The target is a nucleoside diphosphate kinase from a winged insect (Neoptera): MRPRAKMTDARERTFIMIKPDAVQRGLVGKVIQRFEQKGFKLVGLKFLWPGKELLEKHYADLSSKPFFPGMIEYMSSGPVVPMVWEGLNVVKTGRVMLGATDPKDSAPGTIRGDFCIQVGRNGVHGSDSVESANKEIKLWFKPEELADWKRDTEKWIYEF

The starting design is an 88-residue minibinder: GPSPETLAAIRKRVMMLLGMFVGDEGITNEQLFSRYSGQARSIIRDVIREFAPELSDEEVKALTRSIFNFVRMEVLGITPDELDDDDQ

The two are predicted to dock like this:
């Protein structure tokens, strides 16, 4: 039997971003629905066409110079939906819900496995760690753009 | 083999896709070419087949090896002599 989760552990947050391909395909609502159905709480959401400066900061830690031009060109090609989700183990669980980075390796029931076919059109991004989530949230959202609200249904989701 | 123009297009697409893979996976550039080398090669093969569908399986394998080594050199700065051992 595992130890019970503490209430502070349910305050963990992750950054999930719907990419230009998924916006074009009309998958925004379906991605949001998956996270809400799981029991995670939405605390931030934007719809914007990101500029290259923002994307360069987002990718600064992750890639070398040779990767940047193509990544920036694609991710600035249309609007995106950055989101912040809150809940117990949301960083790890969020990545499981997204599926493998390459959709052909993604299990049915995951977002990429159900909705995507090719790695270059894999629909979504999710933070790989709590540290990355904190950096990405801080980059894409001002503190006042995050909603600190309480659900009346928490006792039906968690056994604190 | 493919024209120089097709090869340039393949390399450009591969560079973009591998960068996106690194970013989404949350791995280092070095891990892409070691722990994740199978995934990197799979991505490269798929691009080759898209751009040069006439190539045989053996030609695709050889070109995948060549492009993998090219990208590794460009990203990590490793010399060609160092790449020969890792292409096995």
């Amino acid at each position: 039997m595992r130890p019970r989760a503490k209430m502070t552990d349910a305050r963990e947050r992750t950054f999930i971003m719907i990419k230009p391909d998924a916006v074009q395909r009309g998958l925004v609502g379906k991605v949001i629905q998956r996270f809400e159905q799981k029991g995670f709480k939405l605390v931030g959401l934007k719809f914007l066409w990101p500029g290259k400066e923002l994307l360069e900061k987002h990718y600064a830690d992750l890639s070398s110079k040779p990767f940047f031009p193509g990544m920036i060109e694609y991710m600035s090609s249309g609007p995106v939906v950055p989101m912040v989700w809150e809940g117990l183990n949301v960083v790890k669980t969020g990545r499981v819900m997204l599926g493998a980075t390459d959709p052909k390796d993604s299990a049915p029931g995951t977002i990429r496995g159900d909705f995507c076919i090719q790695v270059g059109r894999n629909g979504v991004h999710g933070s790989d760690s709590v540290e990355s989530a904190n950096k990405e949230i801080k980059l894409w959202f001002k503190p006042e753009e995050l909603a600190d609200w309480k659900r009346d249904t928490e006792k039906w989701i968690y056994e604190f | 083999g493919p024209s120089p123009e097709t090869l340039a297009a393949i390399r450009k697409r591969v560079m973009m896709l591998l960068g996106m893979f690194v970013g989404d996976e949350g791995i280092t550039n070095e891990q892409l070419f070691s722990r994740y080398s199978g995934q990197a090669r799979s991505i490269i093969r798929d691009v080759i087949r898209e751009f040069a569908p006439e190539l045989s399986d053996e030609e695709v394998k050889a070109l995948t090896r060549s492009i993998f080594n090219f990208v590794r050199m460009e990203v990590l700065g490793i010399t060609p002599d160092e790449l020969d051992d890792d292409d096995q």

The site has a greasy patch formed by the target's Pro66, Phe67, Met71 and Met75, and a polar region around Lys19, Arg95, Asn122 and His125. The binder's first helix spans both, while its second reaches the target's Lys104 and Val119. Nothing here is measured in a lab: every structure and every outcome is computed. Each candidate makes one edit to the running best, initially the starting design.

Is the Met16Arg variant a stronger binder?

Prediction: yes, stronger, and it becomes the running best. In the binder's first helix, Met16 rests against the target's Gly70. Arginine keeps that contact, probably through the hydrocarbon part of its side chain. It also brings a positive charge near the target's Arg121, normally a drawback, so the contacts leave the gain unexplained.

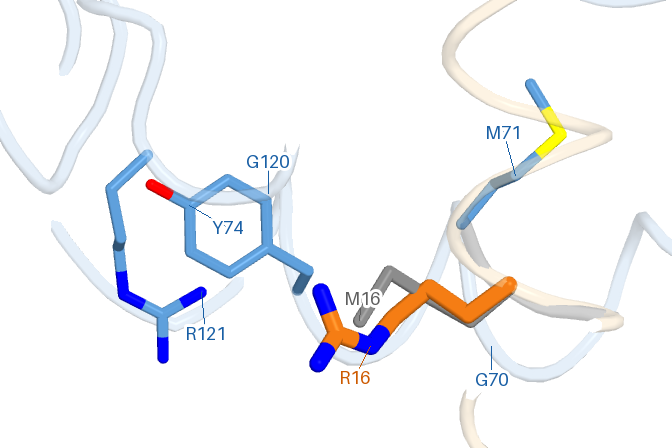
Met16Arg near the target's Gly70 and Arg121, with the old side chain gray, the new one orange and target residues blue. The close-ups each come from a single predicted structure, whose polar contacts are dashed; some don't hold up in repeat predictions, and the text doesn't count them.

Does the Met20Phe variant lose affinity for the target?

Prediction: yes, a great deal. The binder's Met20 nestles against the target's Met71 and Met75. Phenylalanine keeps both and adds Tyr74, but the pose shifts. The binder's Asp24 loses its salt bridge to Lys19 and hydrogen bond to Asn122, and its Glu25 loses a backbone hydrogen bond to Arg95. A rigid ring seems to fit only at the expense of this polar network.

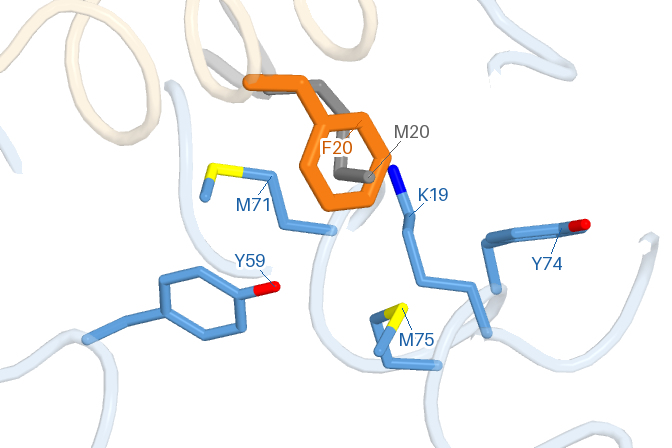
Met20Phe among the target's Met71, Tyr74 and Met75.

Any binding penalty from Gly26Glu?

Prediction: yes, a large one. Gly26, in the loop after the binder's first helix, only grazes the target's Asp128. With glutamate there, the complex cannot be modelled reliably. The new acid may repel Asp128, or the loop may need glycine's backbone freedom.

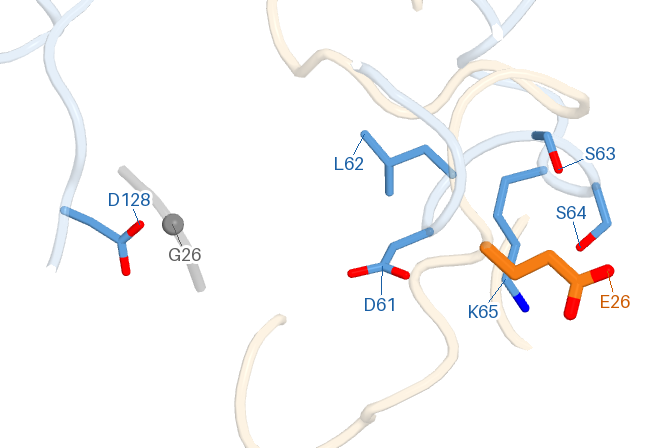
Gly26Glu laid onto the earlier design's pose, near the target's Leu62 and Asp128.

Would the binder bind better or worse after Gly23Phe?

Prediction: better, so it joins Met16Arg in the running best. Gly23, in the first helix, hardly reaches the target's Leu62 and His125. Phenylalanine settles against His58, Tyr59 and His125, apparently filling a vacant space lined with aromatic rings. Elsewhere, the binder's Arg16 picks up the target's Tyr74 and its Met20 picks up Tyr59, suggesting a snugger helix overall.

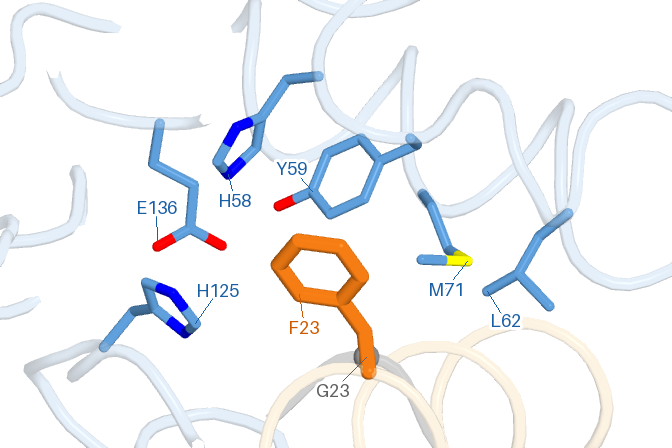
Gly23Phe beside the target's His58, Tyr59 and His125.

Is the Val75Met variant a stronger binder?

Prediction: no, it's much weaker. Val75, in the binder's third helix, leans on the target's Pro66 and Phe67 and makes a backbone hydrogen bond with Lys65. Methionine keeps only Phe67, and the binder's Arg16, Leu18 and Val22 lose contacts too. The longer side chain may prop the binder away from the surface.

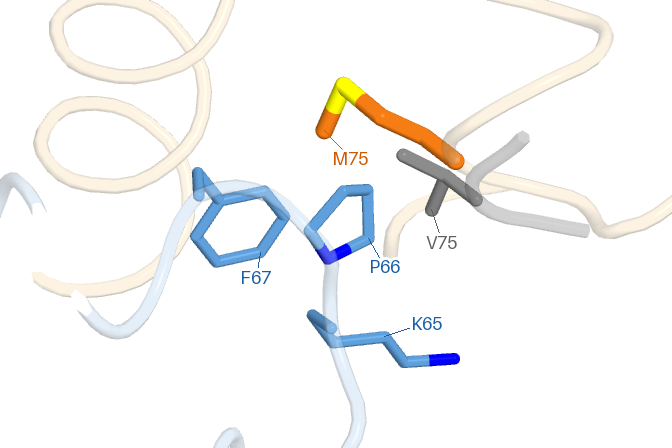
Val75Met against the target's Lys65, Pro66 and Phe67.

Does the Arg16His variant lose affinity for the target?

Prediction: yes, it loses a lot. Like arginine, histidine touches the target's Gly70 and Tyr74. It even adds a hydrogen bond to Gly70's backbone and avoids the like charge of Arg121. But while the binder's Phe23 gains contacts, its Leu18, Met20 and Val22 lose theirs with Phe67, Tyr59 and Leu62, respectively. Perhaps a short, stiff ring seats the helix less well than arginine's long chain.

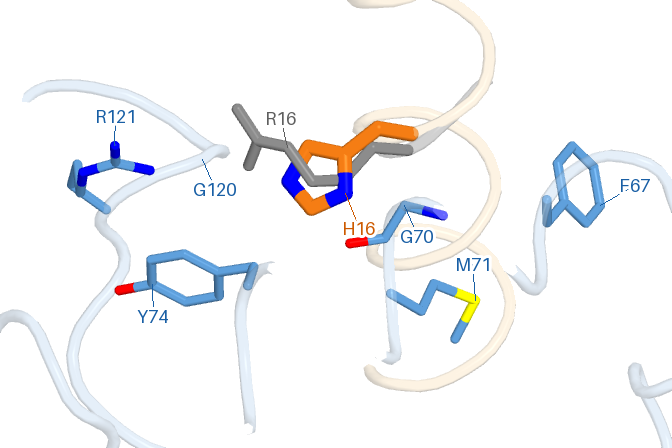
Arg16His near the target's Gly70, Tyr74 and Arg121.

Any binding penalty from Leu17Ala?

Prediction: yes, a penalty. The first helix's Leu17 covers the target's Val119, which alanine can only brush. The binder's Arg16, Met20 and Val22 also lose contacts. A new hydrogen bond from its Glu50 to the target's Gln118 apparently cannot make up for the missing hydrophobic packing.

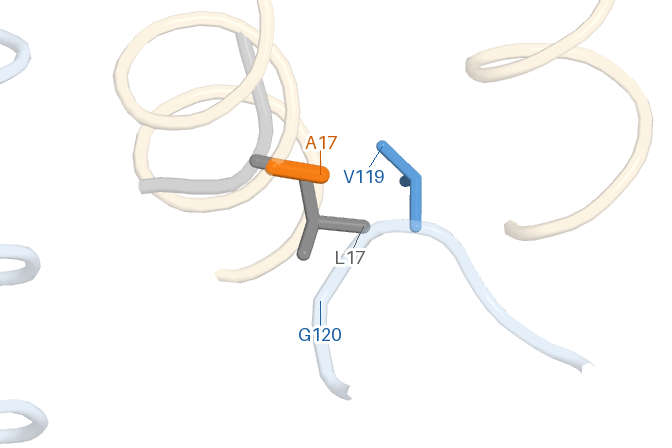
Leu17Ala next to the target's Val119 and Gly120.

Would the binder bind better or worse after Gly19Asp?

Prediction: far worse, with no dependable binding pose. Gly19, in the first helix, sits in faint contact with the target's Leu62, Phe67 and Met71. Aspartate would probably crowd this spot and bury a charge among greasy side chains that cannot compensate for it.

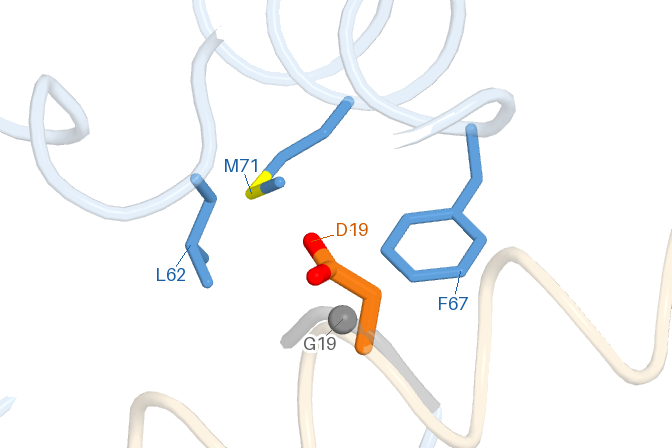
Gly19Asp facing the target's Leu62, Phe67 and Met71.

Is the Asn29Arg variant a stronger binder?

Prediction: no, it's weaker. Asn29, in the binder's second helix, skims the target's Leu62, Lys65 and Phe67. Arginine lies against Lys65, putting positive charge beside positive charge, and repulsion is a plausible cause. The binder's Arg16 also loses touch with the target's Tyr74, as does its Leu18 with Phe67.

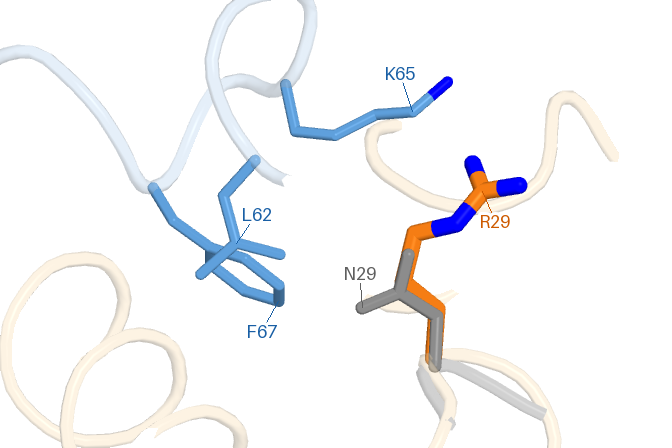
Asn29Arg near the target's Leu62, Lys65 and Phe67.

Does the Glu25Val variant lose affinity for the target?

Prediction: yes, and the loss is large. At the end of the first helix, Glu25 hydrogen-bonds to the target's Thr101 and makes a backbone hydrogen bond with Arg95. Valine makes neither. The binder's Asp24 gains a bond to Thr101 and its Phe23 reaches Leu62, but its Arg16 and Met20 lose packing. Glutamate seems to help anchor the whole helix.

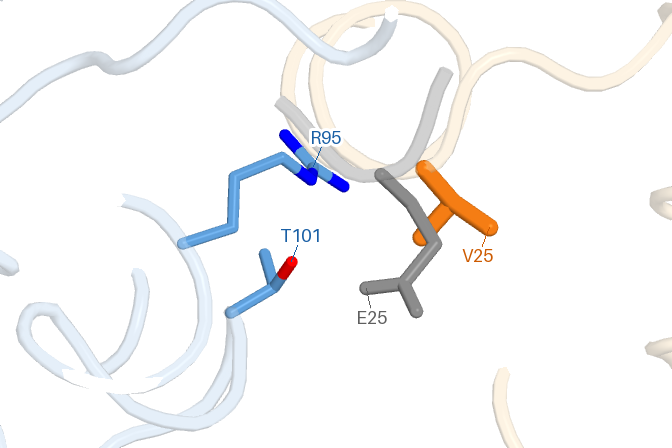
Glu25Val beside the target's Arg95 and Thr101.

Any binding penalty from Asn29Leu?

Prediction: none, and no bonus either, so Asn29 stays. Leucine turns asparagine's glancing contacts with the target's Lys65 and Phe67 into real packing, while the binder's Val22 loses Leu62. These changes may cancel out. That an uncharged residue is tolerated fits the idea that arginine's trouble here is its charge.

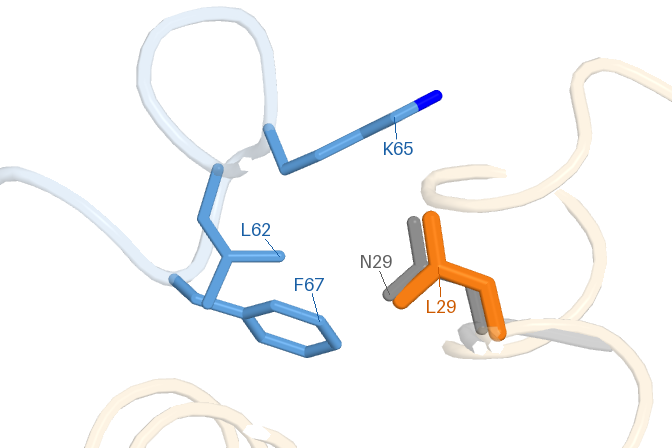
Asn29Leu near the target's Leu62, Lys65 and Phe67.

Would the binder bind better or worse after Asp46Glu?

Prediction: neither, it should be similar, and the running best keeps Asp46. This second-helix residue forms a salt bridge with the target's Lys104. Glutamate preserves the bridge and adds some packing against the lysine, but also approaches the target's negatively charged Asp102. Either acid appears to do the job.

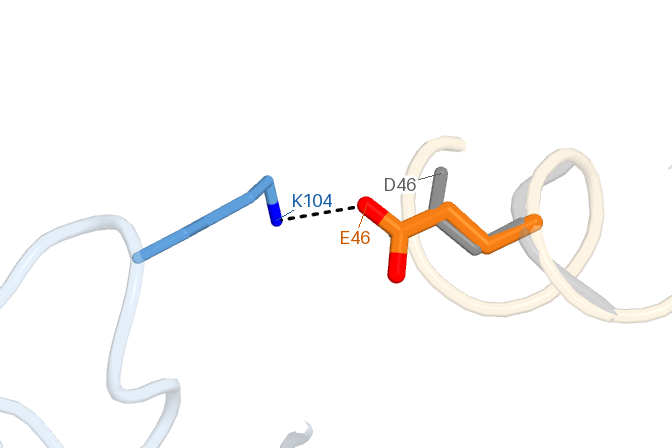
Asp46Glu with the target's Lys104.

Is the Val75Arg variant a stronger binder?

Prediction: no, it's far weaker. Valine fits against the target's Lys65, Pro66 and Phe67, whereas arginine yields no trustworthy pose in which to read contacts. Together with the methionine result, this suggests that long side chains do not fit. A positive charge near Lys65 could add to the problem.

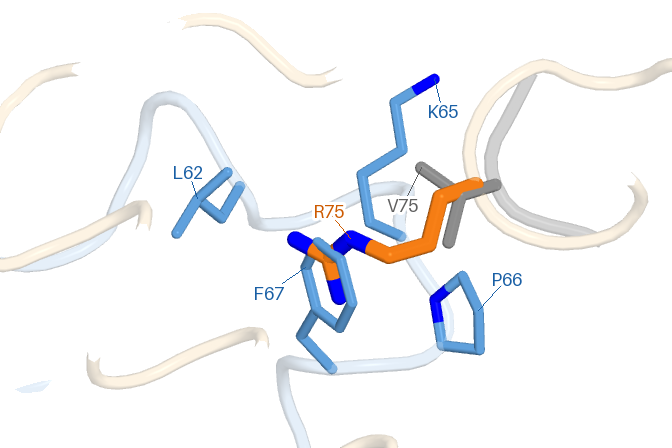
Val75Arg laid onto the earlier design's pose, near the target's Lys65, Pro66 and Phe67.

Does the Met20Ile variant lose affinity for the target?

Prediction: yes, affinity is lost. Met20 now reaches the target's Tyr59, Met71 and Met75, while the shorter, branched isoleucine only grazes Met71 and other nearby residues. The binder's Phe23 gains contacts, but its Arg16 and Val22 lose some. Since phenylalanine also fares badly, this pocket seems to need methionine's reach and flexibility as well as its greasiness.

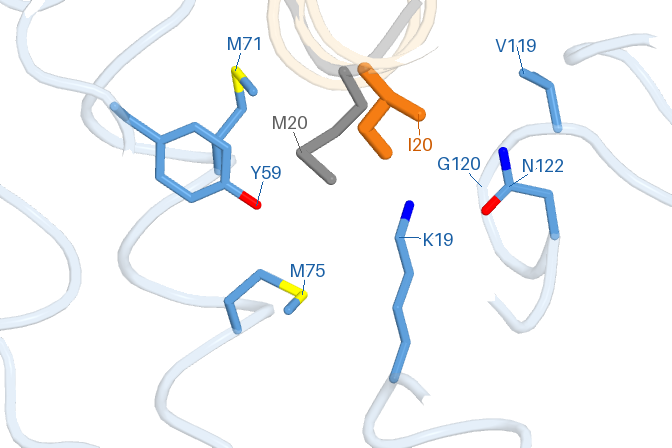
Met20Ile near the target's Tyr59, Met71 and Met75.

Any binding penalty from Phe21Gln?

Prediction: yes, a heavy one. The first helix's Phe21 rests on the target's Thr101, and so does glutamine, so the contacts do not explain the drop. The ring may bury more surface or help hold the binder's own fold.

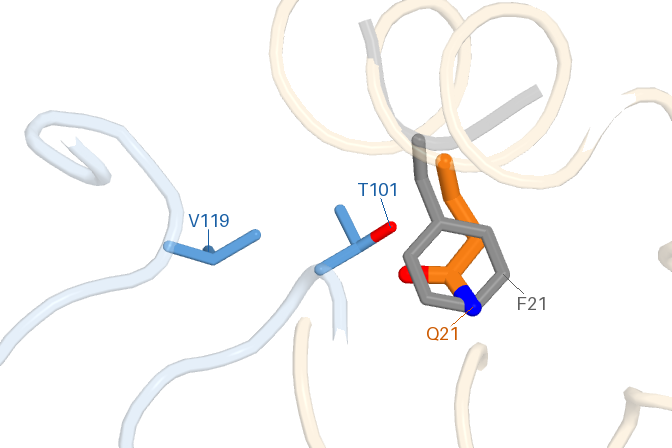
Phe21Gln near the target's Thr101 and Val119.

The best design overall carries Met16Arg and Gly23Phe. It has a confidently modelled interface and is predicted to bind far better than the start: GPSPETLAAIRKRVMRLLGMFVFDEGITNEQLFSRYSGQARSIIRDVIREFAPELSDEEVKALTRSIFNFVRMEVLGITPDELDDDDQ

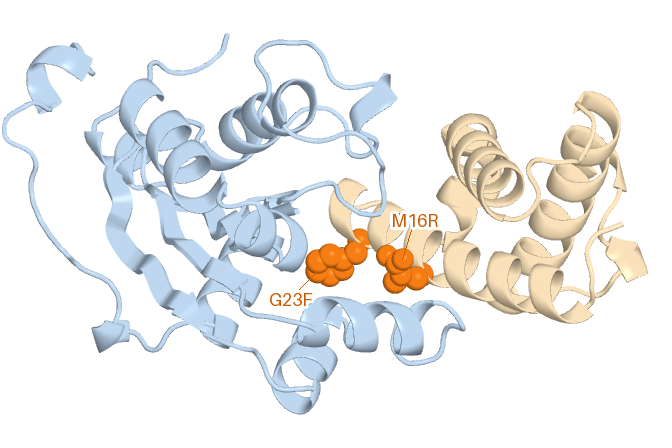
The final complex, with the target pale blue, the binder pale orange and the side chains that differ from the start as orange spheres.

So what does this target want? The predictions favor a first helix with closely fitted hydrophobic side chains: leucine at binder position 17 for the target's Val119, flexible methionine at 20 for Tyr59, Met71 and Met75, phenylalanine at 21 over Thr101, and an aromatic ring at 23 among His58, Tyr59 and His125. Arginine is the best residue tried at 16. The binder's Met15, Leu18 and Val22, never edited, meet the target's Phe67, as does the compact valine favored at 75.

On the polar side, the models keep the binder's Asp24, also unedited, paired with the target's Lys19, Asn122 and His125. They favor glutamate at 25 for Arg95 and Thr101, and accept either acid at 46 for Lys104. They argue against acids in place of the binder's Gly19 or Gly26, positive charge at 29, long side chains at 75, and stiff or branched replacements at 20. Above all, they suggest that an added contact is worth little if it unseats the rest of the first helix.